# Designing a minibinder against the bacterial antitoxin MqsA

Target sequence: MKCPECGHKMSIETKDITHTYKGKSTIIKNATGKYCSECDEFTFSLDEAQRVSDEMMAFNKSVNSSIVDPEYIVTVRKKLNLTQAEANKMFGGGPNAFSRYETGKALPPQSLVQLFQLLDRHPHLLQEIKNPPPNNTTSGGSLAYA

Starting binder sequence: MKKRVIKKIVRYIEHFIKTNEVLMSLNGEDKLIAFLEDGKLRFIYSDPEEEDGYDLVIEVPFSEAEKVKKFLEEKLQ

Modelled complex:
Amino acid sequence: MKCPECGHKMSIETKDITHTYKGKSTIIKNATGKYCSECDEFTFSLDEAQRVSDEMMAFNKSVNSSIVDPEYIVTVRKKLNLTQAEANKMFGGGPNAFSRYETGKALPPQSLVQLFQLLDRHPHLLQEIKNPPPNNTTSGGSLAYA
Amino acid sequence: MKKRVIKKIVRYIEHFIKTNEVLMSLNGEDKLIAFLEDGKLRFIYSDPEEEDGYDLVIEVPFSEAEKVKKFLEEKLQ
Repeated sequence: MKCPECGHKMSIETKDITHTYKGKSTIIKNATGKYCSECDEFTFSLDEAQRVSDEMMAFNKSVNSSIVDPEYIVTVRKKLNLTQAEANKMFGGGPNAFSRYETGKALPPQSLVQLFQLLDRHPHLLQEIKNPPPNNTTSGGSLAYA
Repeated sequence: MKKRVIKKIVRYIEHFIKTNEVLMSLNGEDKLIAFLEDGKLRFIYSDPEEEDGYDLVIEVPFSEAEKVKKFLEEKLQ
């Protein structure tokens, strides 16, 4: 079988592979699949791909949790009396965003983390997100303060 | 996202459709990670211009693989 990336031969082998995520690495042992002789491409049957993927996701969750604690996100959302669906709509990121943030499957944006830290200290400010003040003209021309 | 990354995702989806096997690559240049979750191919892409930023997640349900492939191919036009 030829590598779909580079066209060189692929061989069935069992190898330890290095998985790197956000600058941190782990070893996934005994991965049996087809490996390219010339590049970093490899392919797996569904069963082996699922096992490797489970290990990769577990590692990714541990990395993300070391940067932003998923339980902190849960705690602040619940303090604000928001469901995940309401939080997705209010803070963006798509229909499953907070599910991913709260399980460590994805890292929330730094701006969202900072906003949550402010709302944790000042939960009454949530009302300003729900009922925004009237738009001010701020682009390019007016930064004046009273 | 670069067209080169889109081409890579299309190739991975096409390979899955044709062979029922999953391509993976750990090459860090594109910051693209492909794996399986809950009956989906899942691609995690970290924008190289956003240090410590959020992940962009692309999910391809097995039943929609052809549709997603065609959509991405149109973006390469």

Every structure here is predicted, and every outcome is computed from the modelled interface rather than measured.

## The first two strands and nearby positions

Problem 1. Binder E21, in the loop before strand 1, forms a salt bridge with target K34, hydrogen-bonds to T43 and touches F44. What does E21W do?

Solution. Predicted affinity increases, and E21W enters the parent sequence. W21 lies against target K34, T43, F44 and S45, suggesting that broad packing is worth more here than the salt bridge.

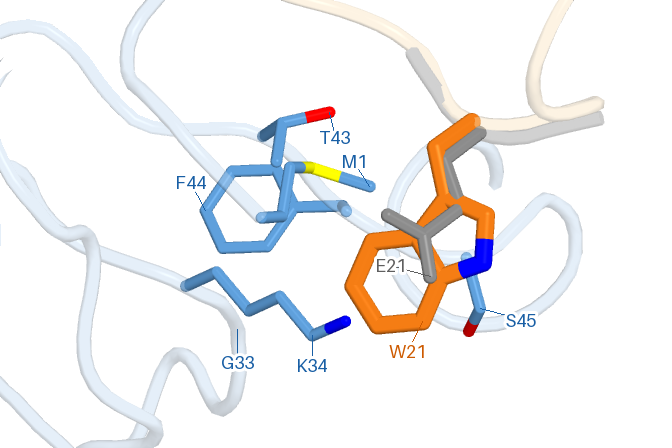
E21W near target K34, T43, F44 and S45, with the old side chain gray, the new one orange and target residues blue. Each close-up shows one of several predicted models, with close polar atoms joined by dashes; only those that persist from model to model count as bonds in the text.

Problem 2. Binder T19, in the first helix, touches target M1, while binder L23, in strand 1, meets target P4 and T43. How do T19W and L23I fare together?

Solution. The prediction is essentially unchanged, so neither is kept. W19 still touches target M1, and I23 retains only P4. The larger ring finds no additional partner.

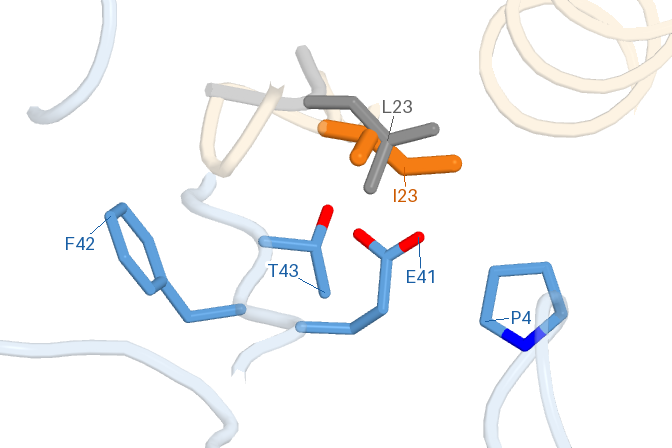
L23I beside target P4, E41, F42 and T43.

Problem 3. Binder F35, in strand 2, rests on target S53 and M57, and binder loop residue S46 hydrogen-bonds to target K22. What follows from F35M with S46Y?

Solution. The pair comes out ahead in the prediction and joins the parent sequence. M35 contacts target M56 and M57, and Y46 meets target T20. Flexible methionine may fit that nonpolar helix surface better, but neither substitution can be credited alone.

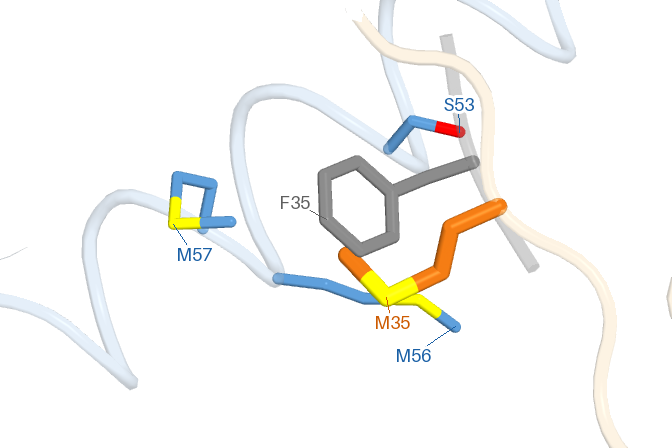
F35M beside target S53, M56 and M57.

Problem 4. Binder loop residue L26 grazes target D40, and binder R42, in strand 3, sits near the likewise positive target R100. What happens with L26I and R42H?

Solution. Predicted affinity holds level, and the parent sequence stays. I26 reaches target F42, while H42 only brushes M57 and R100. Easing the charge repulsion is apparently insufficient in this pairing.

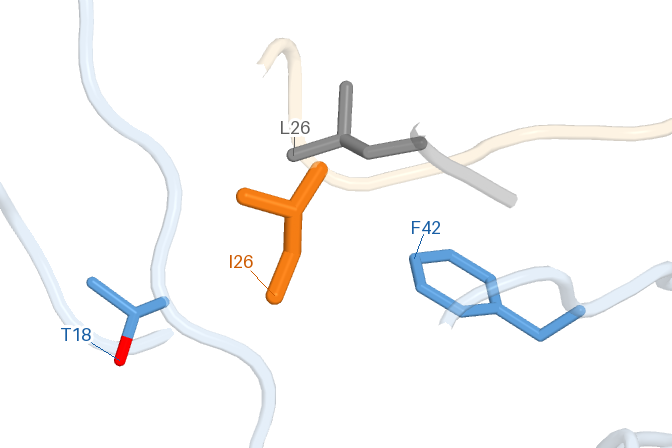
L26I near target T18 and F42.

Problem 5. Binder L23 contacts target P4 and T43. What is the effect of L23F?

Solution. This trial scores about even with the parent sequence and is set aside. F23 adds target M10 and F42 to its partners, so more contact does not guarantee a better prediction.

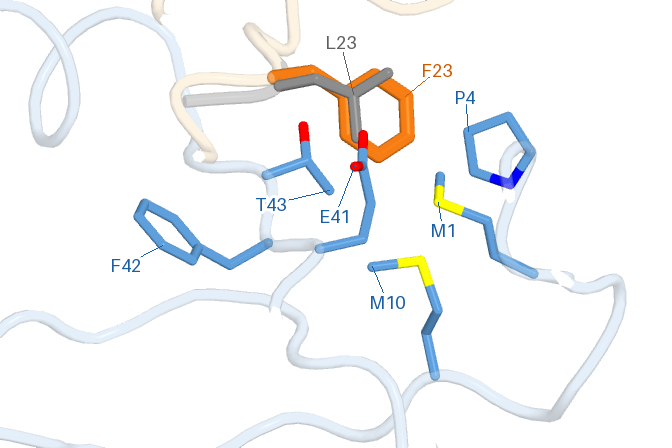
L23F among target P4, M10, F42 and T43.

## The first helix

Problem 6. Binder Y12 hydrogen-bonds to target E41. How does Y12I compare?

Solution. The modelled interaction is about as strong as before, and Y12 stays. I12 has no consistent target partner, which suggests the hydrogen bond contributes little.

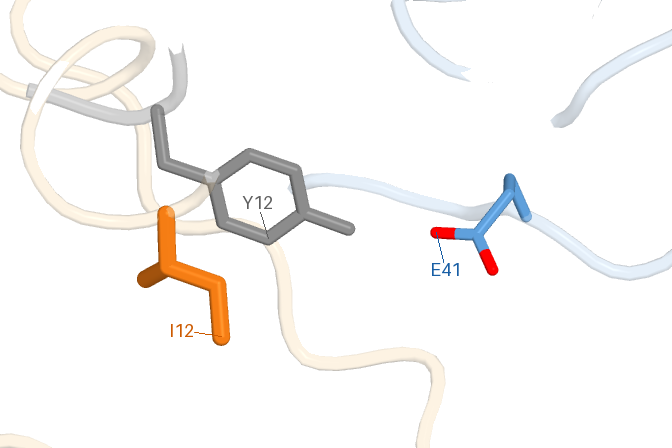
Y12I near target E41.

Problem 7. Binder R11 touches target P4 and pairs with E5, while binder Y12 bonds to target E41. What do R11K and Y12A do?

Solution. The prediction hardly moves, and neither is adopted. K11, also positive, preserves the packing and salt bridge. A12 makes no lasting contact, again implying that the tyrosine is dispensable.

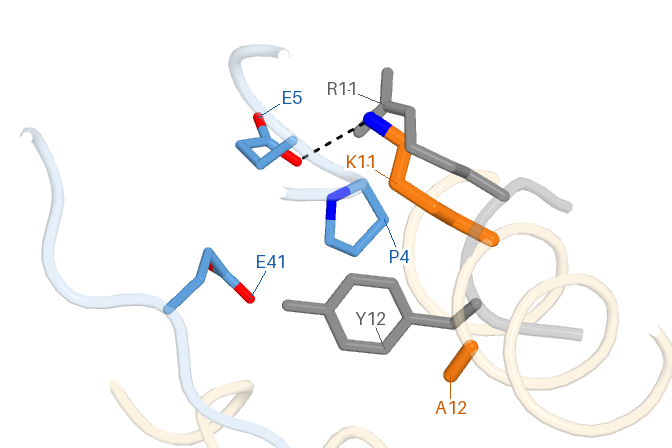
R11K and Y12A near target P4, E5 and E41.

## The loops

Problem 8. Binder W21 covers target G33, K34 and T43 through S45, and binder loop residue Y54 touches target Y21. What comes of W21R with Y54F?

Solution. Predicted affinity is similar, so the parent sequence stands. R21 lies along target M1, K34, T43 and F44 and bonds to the T43 backbone, despite sharing K34's charge. F54 meets target P109. Arginine's long side chain may replace much of tryptophan's packing.

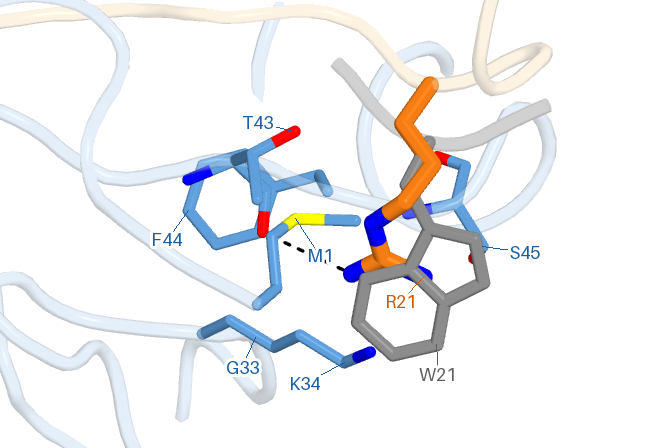
W21R beside target M1, K34, T43 and F44.

Problem 9. Binder loop residue E51 makes only glancing contact with target K22. Does E51M alter the prediction?

Solution. Not appreciably, and E51 remains. M51 rests against target K22 and bonds to it through the binder backbone. Binder S25 loses its hydrogen bond to target F42, possibly offsetting this.

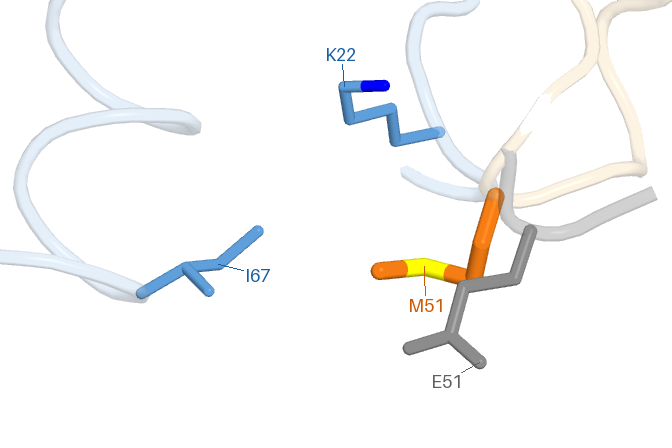
E51M near target K22 and I67.

## The strands facing the target's central helix

Problem 10. Binder L36, in strand 2, touches target A49 and Q50, and its backbone bonds to S53. What does L36K bring?

Solution. The result is a near tie in the prediction, and L36 is retained. K36 keeps those contacts, reaches target L46 and hydrogen-bonds to Q50. The binder also shifts and loses contacts elsewhere, perhaps cancelling any gain.

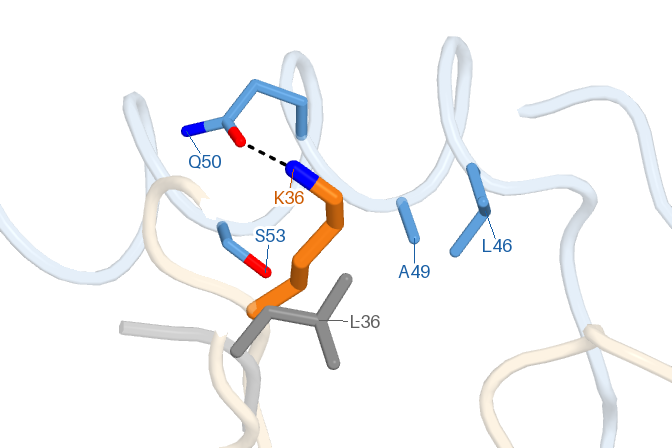
L36K beside target L46, A49, Q50 and S53.

Problem 11. Binder M24, in strand 1, pairs backbones with target F42 and contacts F44, A49, V52 and M56. Binder L36 sits on target A49 and Q50. How do M24F and L36Y perform?

Solution. Computed affinity stays much the same, and neither carries forward. F24 keeps the backbone bond and trades target V52 for packing against F42, while Y36 adds target L46. This surface seems to tolerate rings without rewarding them.

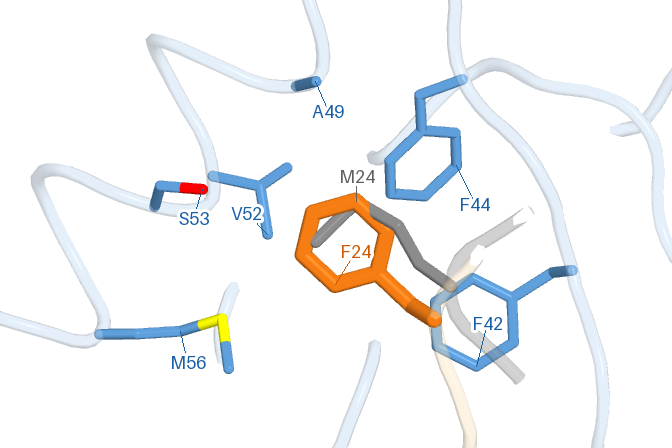
M24F among target F42, F44, A49, V52 and M56.

Problem 12. Binder V22, in strand 1, bonds through its backbone to target T43 and F44 and touches A49. Binder E51 skims target K22. What results from V22R and E51Q?

Solution. The modelled interaction gets weaker, and both are dropped. The binder shifts, R22 only grazes target T43 through S45, and Q51 has no stable partner. A long, charged residue at 22 probably disrupts the strand pairing, though this trial does not isolate it.

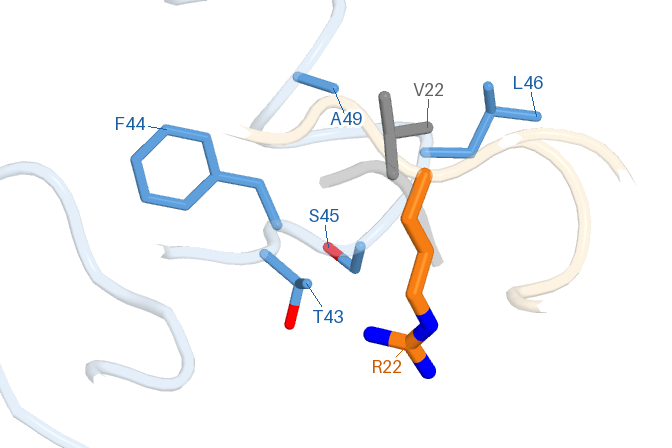
V22R near target T43, F44, S45 and A49.

## The surface around target R100 and Q110

Problem 13. Binder E37, in strand 2, forms salt bridges with target R100 and K105. What does E37P change?

Solution. Predicted affinity barely changes, and E37 stays. P37 loses both bridges and merely brushes target M57. New contacts from binder L26 and N27 may compensate, or the bridges may be worth little.

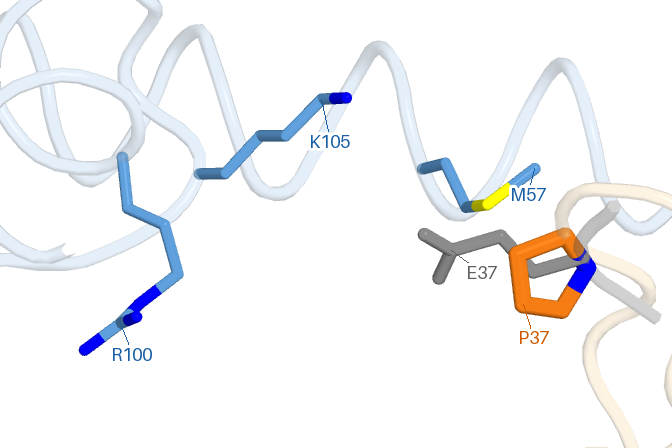
E37P near target M57, R100 and K105.

Problem 14. Binder R42, in strand 3, holds its positive charge close to target R100. How does R42W fare?

Solution. It scores above the parent sequence and is carried forward. W42 settles against target M57, R100 and K105. The earlier trial containing R42H gave no gain, so the likely advantage is a broad ring covering these long side chains, beyond simply removing the charge.

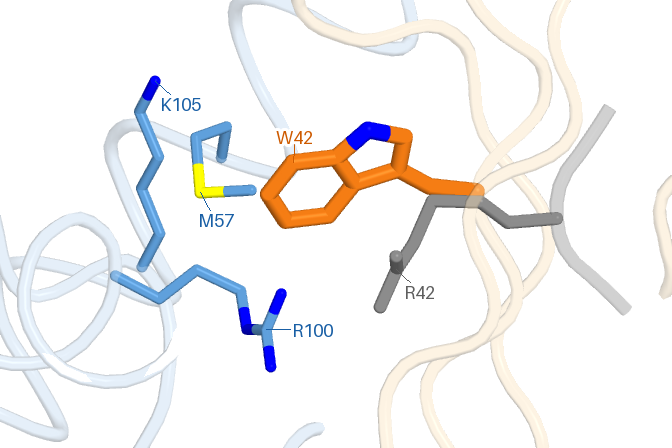
R42W beside target M57, R100 and K105.

Problem 15. Binder loop residue D52 touches target P109 and hydrogen-bonds to Q110 and S111. Binder E59, in strand 4, forms a salt bridge with target R100. What do D52L and E59M do?

Solution. The pair comes out behind in the prediction and is discarded. L52 scarcely reaches target Q110, and M59 only skims P95 and R100. Nonpolar side chains cannot replace the polar bonds, a plausible cause, although either substitution could be responsible.

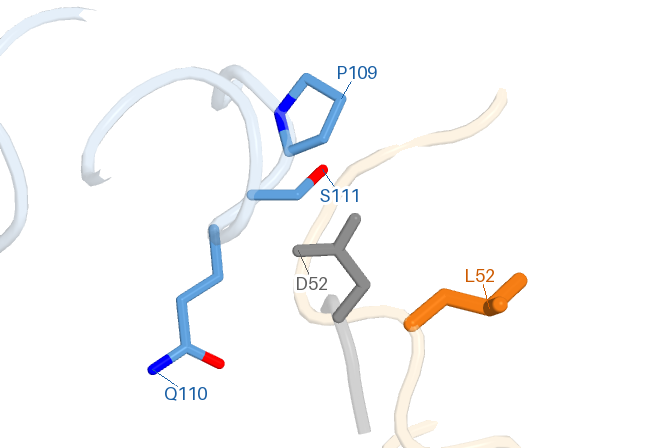
D52L near target P109, Q110 and S111.

Problem 16. Binder I44, in strand 3, lightly touches target M57, N60 and K105. What is the effect of I44G?

Solution. Predicted affinity decreases sharply, so I44 stays. G44 has no persistent target contact, and binder D38 loses its salt bridge to target K105. These changes hardly explain so large a drop. Glycine may destabilize the strand or the packing that supports the binder's sheet.

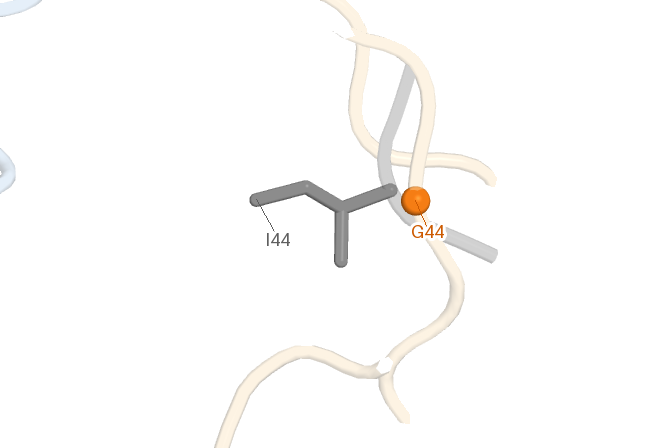
I44G, with the old binder laid onto the new pose and no target residue close enough to draw.

## The whole interface

The best design carries E21W, F35M, R42W and S46Y. It scores far above the starting sequence, with a confidently predicted interface.

Final binder sequence: MKKRVIKKIVRYIEHFIKTNWVLMSLNGEDKLIAMLEDGKLWFIYYDPEEEDGYDLVIEVPFSEAEKVKKFLEEKLQ

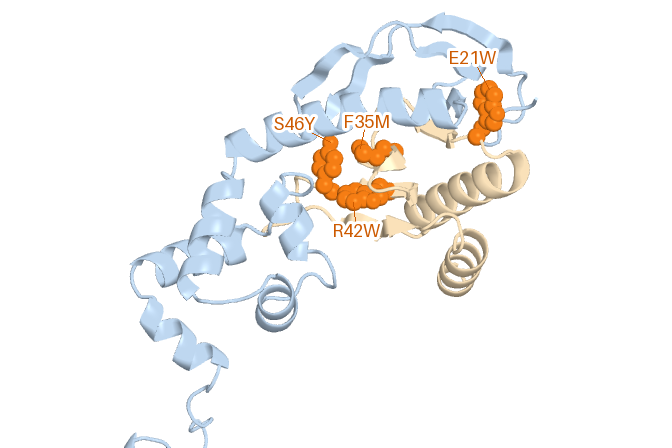
The final complex, with the target pale blue, the binder pale orange and side chains that differ from the start as orange spheres.

The predictions favor a binder strand that pairs with target F42 through F44, with compact, nonpolar V22 and a hydrophobic residue at 24. They favor a large side chain at binder position 21, and a broad aromatic one at 42 against target M57, R100 and K105. Binder M35 and Y46 are supported as a pair, as are acidic D52 and E59, which face target Q110, S111 and R100.

Binder positions 11, 12, 19, 23, 26, 36, 37, 51 and 54 tolerate the substitutions tried without predicted gain. The changes to avoid, by these predictions, are V22R with E51Q, nonpolar replacement of both D52 and E59, and above all glycine in place of I44.